# Side-chain swaps in a minibinder against NifU

The target was the bacterial nitrogen fixation protein NifU (NifU-like protein).

Target sequence: METVSATDTKENVRAMLSESGYSDTAIDYYIKQPNMGSLADANQISELTGQCGDTMKVYLKMTDNIIEDAKIQVLGCPGAISAAMVAMEMIKGMTIKEARKITDRDIFRRLVEIPDQKQHCIRLAVKTMNKAFDEISPL

Starting binder sequence: SEEEERKEQILQQLNSILFAIADFLSQDIEKALELFEEAKEEFKDLVSEEEFDEAEERALKKLERQREENQ

Folding the sequences together gives this model.
């Protein structure tokens, strides 16, 4: 038996997100959630709660000055999940200096499209990872 | 362990689905509850009733927060 078949529910969610203005790319990040979760060997963990109540908890495995691995737990809307998945994907293999240069627009470009009222979800993802960077290497 | 990671993934999928329903249907609670019931049936062999009820409670709190923001 396949785990989590939930096919009808996933189709309903995809349709709702598409109707709301999410691109297929953003929806795929939301459904697949490739970077959702924790890291047992994380040596940096940081958490932030946004104004909408969405929470993000980022787990980084730092080796020297390089982000070797990154995962994030998100309890929040599809925009927050999609933005967080992209953010974690982008920073793997970067130095902190490189990762700090990632802007809201860089993440939005990777998502292709999300509703305007969800743009703050991208900012939450950027703020959450930058909080982790500041705790490792204060500016 | 693998079994702990798999259970965590299933519960996170459940949470994300219920939160998406709550976010999209914050102004149509009857429809949101219908989709929660559909999810409950699809997850009945994957999560306990208690685990589902906890996820549903979190999603309902999110729905109420969004309704208050739209007032």
């Amino acid at each position: 038996m396949e785990t989590v078949s939930a096919t009808d529910t996933k189709e309903n969610v995809r349709a709702m997100l598409s109707e709301s203005g999410y691109s297929d790319t953003a929806i795929d990040y939301y459904i697949k959630q490739p970077n959702m979760g924790s890291l047992a060997d994380a040596n940096q963990i940081s958490e932030l709660t946004g104004q909408c109540g969405d929470t993000m908890k980022v787990y980084l495995k730092m080796t020297d000055n390089i982000i070797e691995d990154a995962k994030i737990q998100v309890l929040g809307c599809p925009g927050a999940i999609s933005a967080a998945m992209v953010a974690m994907e982008m920073i793997k293999g970067m130095t902190i200096k490189e990762a700090r240069k990632i802007t809201d627009r860089d993440i939005f470009r990777r998502l292709v499209e999300i509703p305007d009222q969800k743009q703050h979800c991208i900012r939450l993802a950027v703020k959450t990872m930058n909080k982790a960077f500041d705790e490792i290497s204060p500016l | 362990s693998e079994e702990e990671e798999r259970k965590e993934q299933i519960l996170q999928q459940l949470n994300s689905i219920l939160f998406a329903i709550a976010d999209f249907l914050s102004q149509d609670i009857e429809k949101a509850l219908e989709l929660f019931e559909e999810a409950k049936e699809e997850f009945k062999d994957l999560v306990s009733e208690e685990e589902f009820d906890e996820a549903e409670e979190r999603a309902l709190k999110k729905l109420e927060r969004q309704r208050e923001e739209n007032q």

All structures and effects described here came from computation, and none was measured in an experiment.

## The patch around target M16

The first variant made the swap F24->A in binder helix 1, where the phenylalanine lay against target M16 and S20. The calculation disfavored it relative to the starting design, which remained the reference, meaning the best design so far. Alanine still touched M16 but no longer reached S20, and binder E38 lost its hydrogen bond to target N12. A methyl group was probably too small to cover this patch.

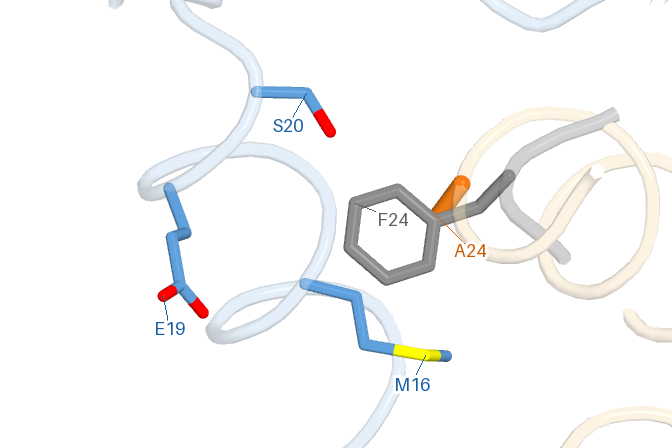
F24->A is shown near target M16, E19 and S20, with the old side chain in gray, the new one in orange and target residues in blue. In every panel, a dashed line is a polar contact in that particular model; a bond that most other predictions lack is treated as absent in the text.

F24->I + E38->S replaced the same ring along with the helix 2 glutamate that hydrogen-bonded to target N12. This pair was expected to enhance affinity and became the reference. I24 packed against target M16 and L17, while S38 only grazed target T9. A branched hydrocarbon plausibly suited the methionine and leucine, although neither swap was tested alone and the credit could not be divided.

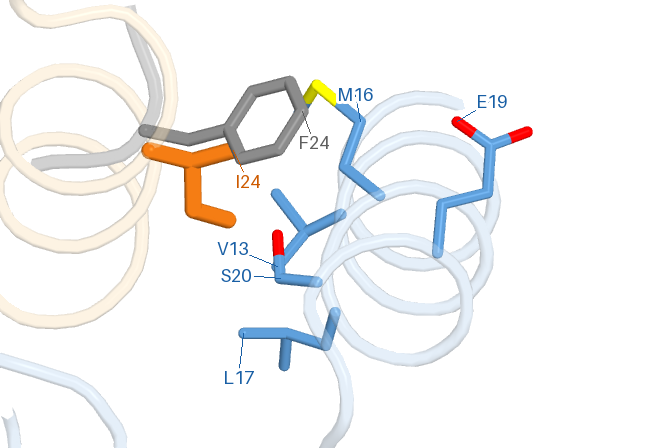
F24->I is shown with target V13, M16, L17, E19 and S20.

## Along binder helix 1

Q12->R changed a binder glutamine that rested on target M36. The swap was expected to reduce affinity. Arginine kept that contact but found no salt bridge, and packing was lost elsewhere, including that of binder R65 on target C52. The added charge may have brought no return, though the local contacts offered no clear explanation.

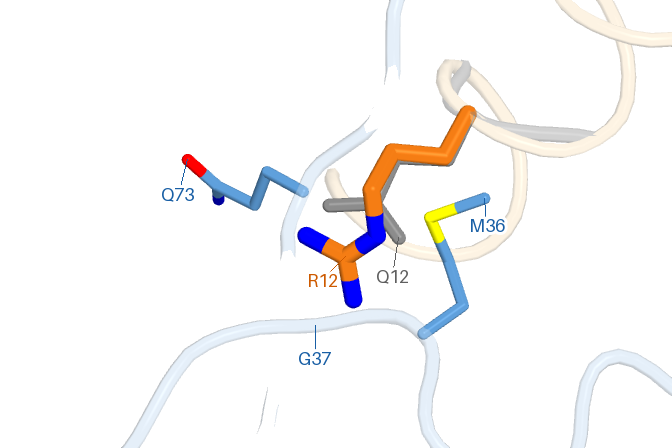
Q12->R is shown beside target M36, G37 and Q73.

In E8->L + A20->G, the binder gave up a glutamate hydrogen-bonded to target Q73 and an alanine nestled against target V13 and P78. The calculation disfavored the combination. L8 made no stable contact, and G20 merely brushed target Y30 and P78. Either swap could have been responsible: leucine cannot form the side-chain hydrogen bond, while glycine removes a packing methyl and tends to destabilize helices.

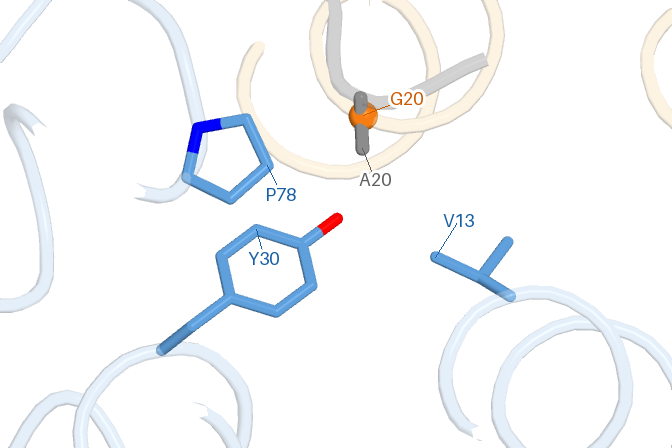
A20->G is shown among target V13, Y30 and P78.

The next variant was F19->N + L35->Y. Binder F19 had covered target L75 and G76, and L35, in helix 2, had touched target M16. Affinity was expected to fall. N19 hydrogen-bonded to target Y30 and the G76 backbone but left L75, while Y35 packed on target N12 and M16. The new polar bonds may not have repaid the lost ring packing, though the tyrosine could also have contributed.

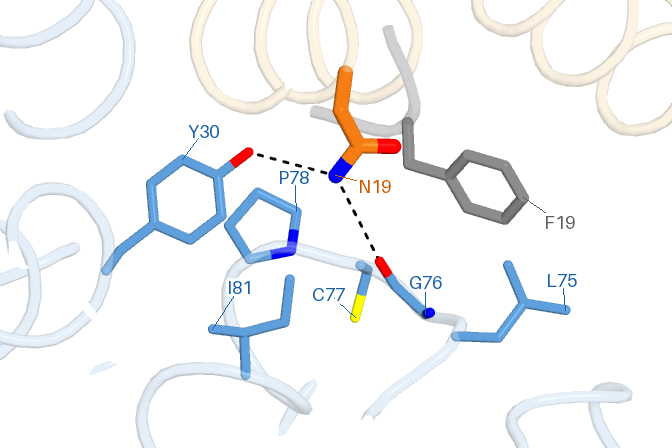
F19->N is shown with target Y30, L75, G76, C77, P78 and I81.

F19->A, made alone, removed the binder ring from target L75 and G76. It was strongly disfavored by the calculation. Alanine made only a glancing contact with G76, and nearby binder I17, A20 and D23 also lost packing. Glycine leaves its backbone exposed for a flat ring to lie on, so F19 probably served as an anchor that helped seat helix 1.

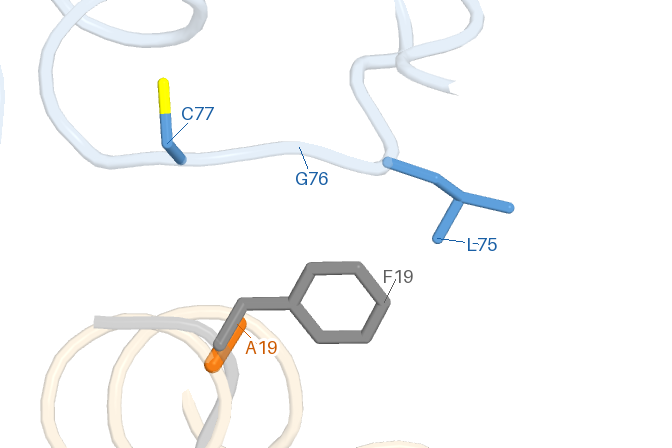
F19->A is shown against target L75, G76 and C77.

## The target's N-terminal segment and G76 region

F43->L altered a helix 2 residue of the binder that touched target A6. Expected affinity was essentially unchanged, and the reference was kept. Leucine also packed on A6, suggesting that this small contact did not require an aromatic ring. Binder A20 lost its contact with target V13 even here, so that loss was a poor explanation for the disfavored variants that shared it.

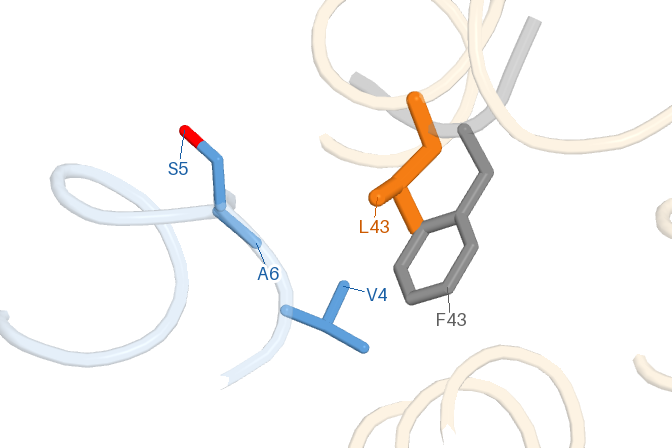
F43->L is shown next to target V4, S5 and A6.

F19->R + S38->Q exchanged the binder ring on target L75 and G76, together with the serine that skimmed target T9. A large reduction in affinity was expected. R19 formed a salt bridge with target D54 and packed on G76 and C77, but it left L75 and approached the like charge of target K118. Binder K62 lost its own bridge to D54, so one ion pair had simply replaced another. Q38 hydrogen-bonded to target N12. Given the alanine result, losing F19 was the likelier cause.

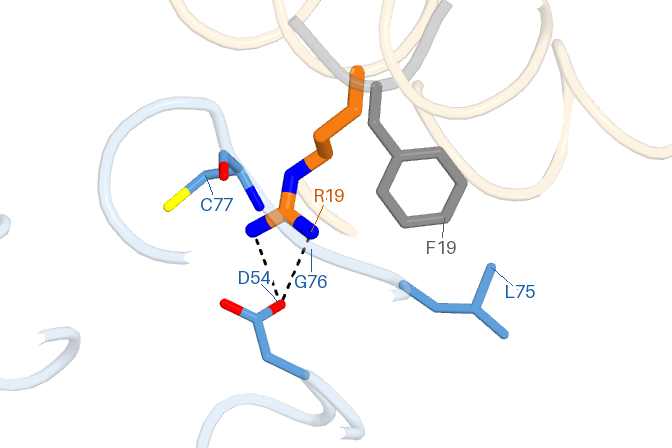
F19->R is shown with target D54, L75, G76 and C77.

D23->Y + E42->F replaced two binder acids with aromatics. D23 had packed on target C77 and P78 and formed a salt bridge with K118. E42 had touched target A6 and, despite lying near the like-charged D8, hydrogen-bonded to the side chain and backbone of T9. The calculation strongly disfavored this variant. No reliable binding pose emerged, so new contacts could not be assigned. Removing both carboxylates, adding bulk, or both could have been responsible.

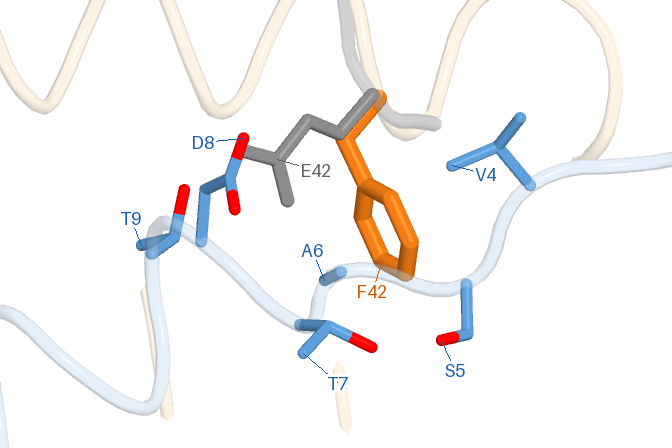
E42->F is shown with the variant laid onto the reference pose, beside target V4, S5, A6, T7, D8 and T9.

E42->H changed only the binder glutamate that touched target A6 and bonded to T9. This swap was expected to reduce affinity. Histidine packed along target V4, S5 and A6 and hydrogen-bonded to the V4 and S5 backbone, but the T9 bonds disappeared. T9 lies near the start of a helix, where backbone NH groups welcome a carboxylate. That interaction was probably worth more than relief from the nearby D8 charge.

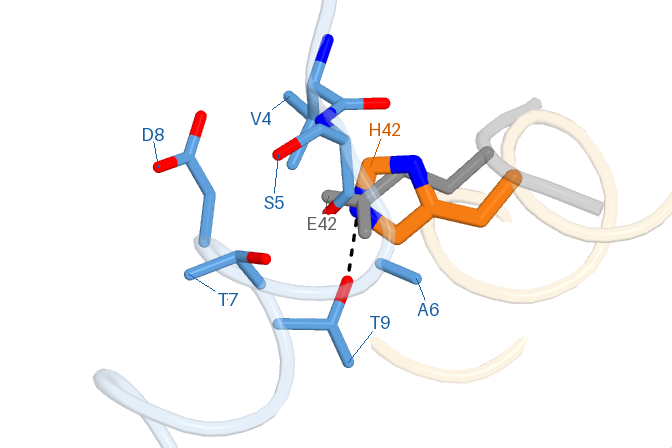
E42->H is shown along target V4, S5, A6, T7, D8 and T9.

D23->E + E42->D kept both binder charges, lengthening the acid at target C77, P78 and K118 and shortening the one at A6 and T9. The pair was disfavored by the calculation. E23 retained the K118 salt bridge but lost the packing on C77 and P78. D42 preserved the T9 hydrogen bonds and touched target S5 and A6. The contacts pointed to position 23, although a cost from D42 could not be excluded.

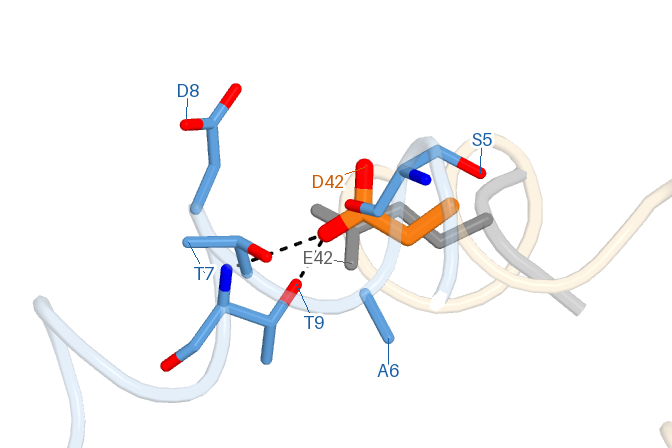
E42->D is shown near target S5, A6, T7, D8 and T9.

## Hydrophobic contacts and their margins

F19->Y + I24->H added a hydroxyl to the binder ring on target L75 and G76 and replaced the isoleucine on target M16 and L17. This variant was expected to reduce affinity sharply. Y19 kept the same packing partners. H24 touched M16 and hydrogen-bonded to its backbone and to target S20, but lost L17. A polar ring may have suited that hydrophobic patch poorly, or the tyrosine hydroxyl may have been hard to accommodate.

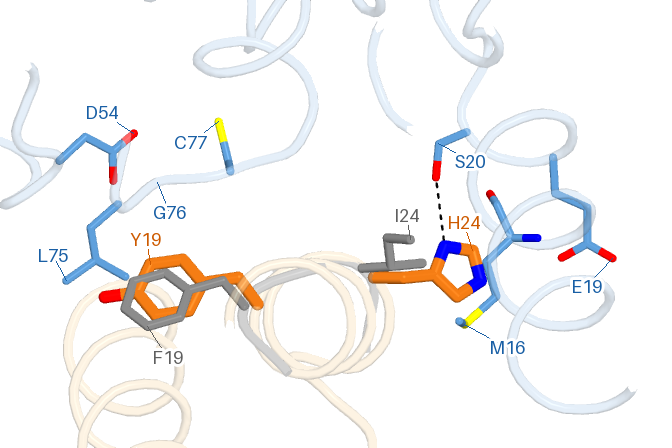
I24->H and F19->Y are shown with target M16, E19, S20, D54, L75, G76 and C77.

L46->N changed a binder helix 2 leucine that only brushed target T3 and V4. The calculation showed no real preference, and the swap was not carried forward. Asparagine made no lasting contact with the target, which suggested that this edge position had contributed little.

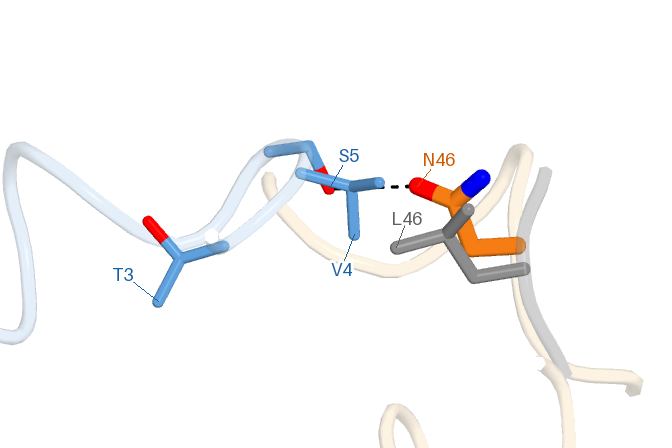
L46->N is shown near target T3, V4 and S5.

E42->S + R58->F shortened the binder residue at target A6 and T9 and replaced a helix 3 arginine that lightly touched target L75. Expected affinity dropped steeply. S42 packed on target S5 without bonding to T9, and F58 came no more firmly into contact with L75 than arginine had. Loss of the T9 bonds was a plausible cause, as with histidine, but the largely unengaged phenylalanine may have added to the cost.

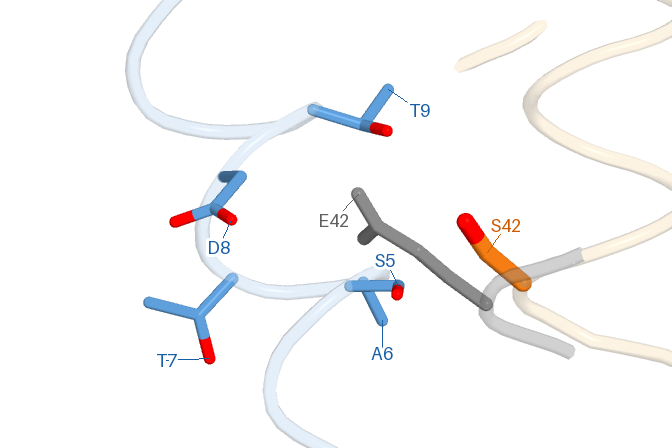
E42->S is shown with target S5, A6, T7, D8 and T9.

## The target loops around C52 and C77

K62->Y replaced a binder helix 3 lysine that formed a salt bridge with target D54 and a hydrogen bond to the C52 backbone. The calculation favored it, and it became the reference. Tyrosine packed on target D54 and G76 and hydrogen-bonded to D54 and the C77 backbone. Binder R65 and Q66 also gained hydrogen bonds to the backbone of target Q51 and C52, respectively. The ring probably added packing while its hydroxyl kept D54 partnered, helping helix 3 settle against the loop.

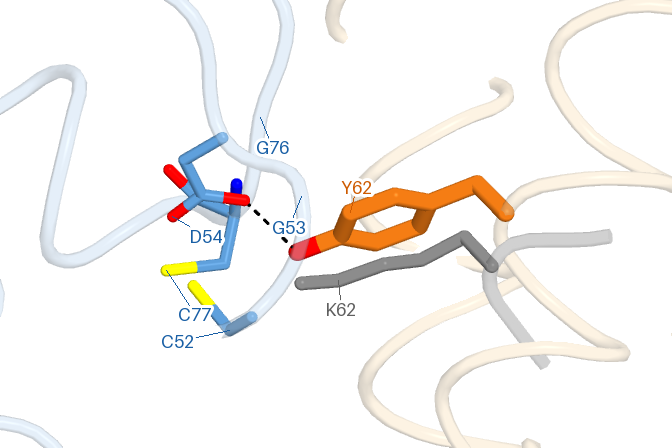
K62->Y is shown among target C52, G53, D54, G76 and C77.

D23->E, this time alone, lengthened the binder aspartate that packed on target C77 and P78 and paired with K118. It was expected to reduce affinity and was not kept. E23 preserved the salt bridge, packed on target Y22 and K118 and hydrogen-bonded to Y22, but it left C77 and P78. Binder I24 and L25 also lost their contacts with target L17 and M16, respectively. The extra methylene apparently disturbed the fit of this part of helix 1.

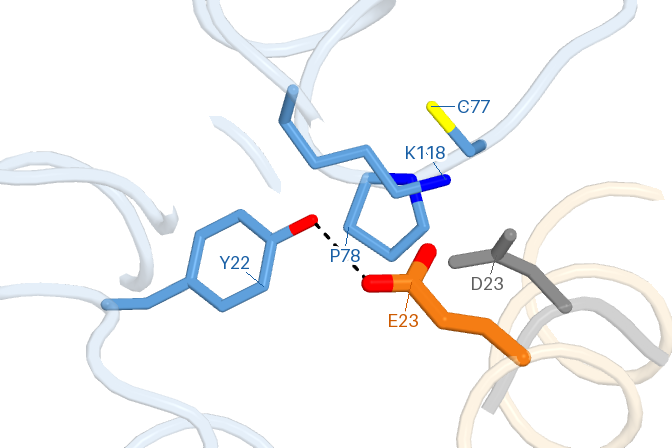
D23->E is shown with target Y22, C77, P78 and K118.

## The resulting interface

The best design carried F24->I + E38->S + K62->Y. The calculation strongly favored it over the start, and its interface was predicted with confidence.

Final binder sequence: SEEEERKEQILQQLNSILFAIADILSQDIEKALELFESAKEEFKDLVSEEEFDEAEERALKYLERQREENQ

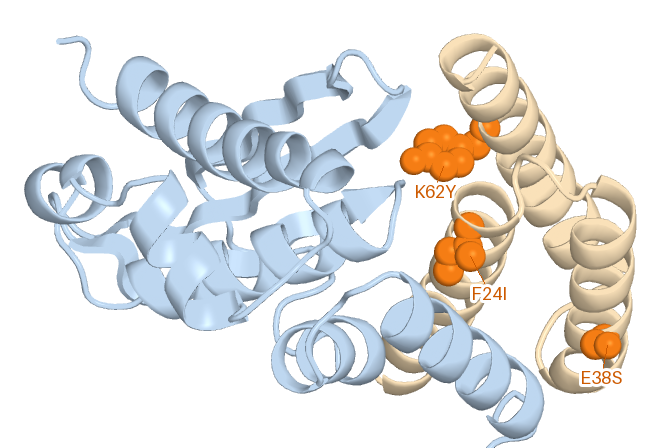
The whole final complex is shown with the target in pale blue, the binder in pale orange and the side chains that differ from the start as orange spheres.

On binder helix 1, the predictions favored phenylalanine at 19 over target L75 and G76, and a short acid at 23 that could reach K118 while staying against C77 and P78. At 24 they favored a sizable hydrophobe for target M16 and L17, with isoleucine preferred when paired with S38. The evidence also supported keeping Q12 on target M36 and, less directly, E8 at Q73 and A20 against V13 and P78.

On helix 2, the predictions favored glutamate at 42, bonded to target T9, whereas position 43 accepted leucine and position 46 accepted asparagine. On helix 3, they favored tyrosine at 62, combining ring packing with hydrogen bonds to target D54 and the C77 backbone.

The changes to avoid, according to the calculation, were shrinking F19 or the hydrophobe at 24, lengthening D23 and removing the carboxylate at 42. Variants that traded hydrophobic packing at 19 or 24 for new polar bonds were also disfavored, although each carried a second swap. The predictions favored new hydrogen bonds where they came with added packing, as at Y62.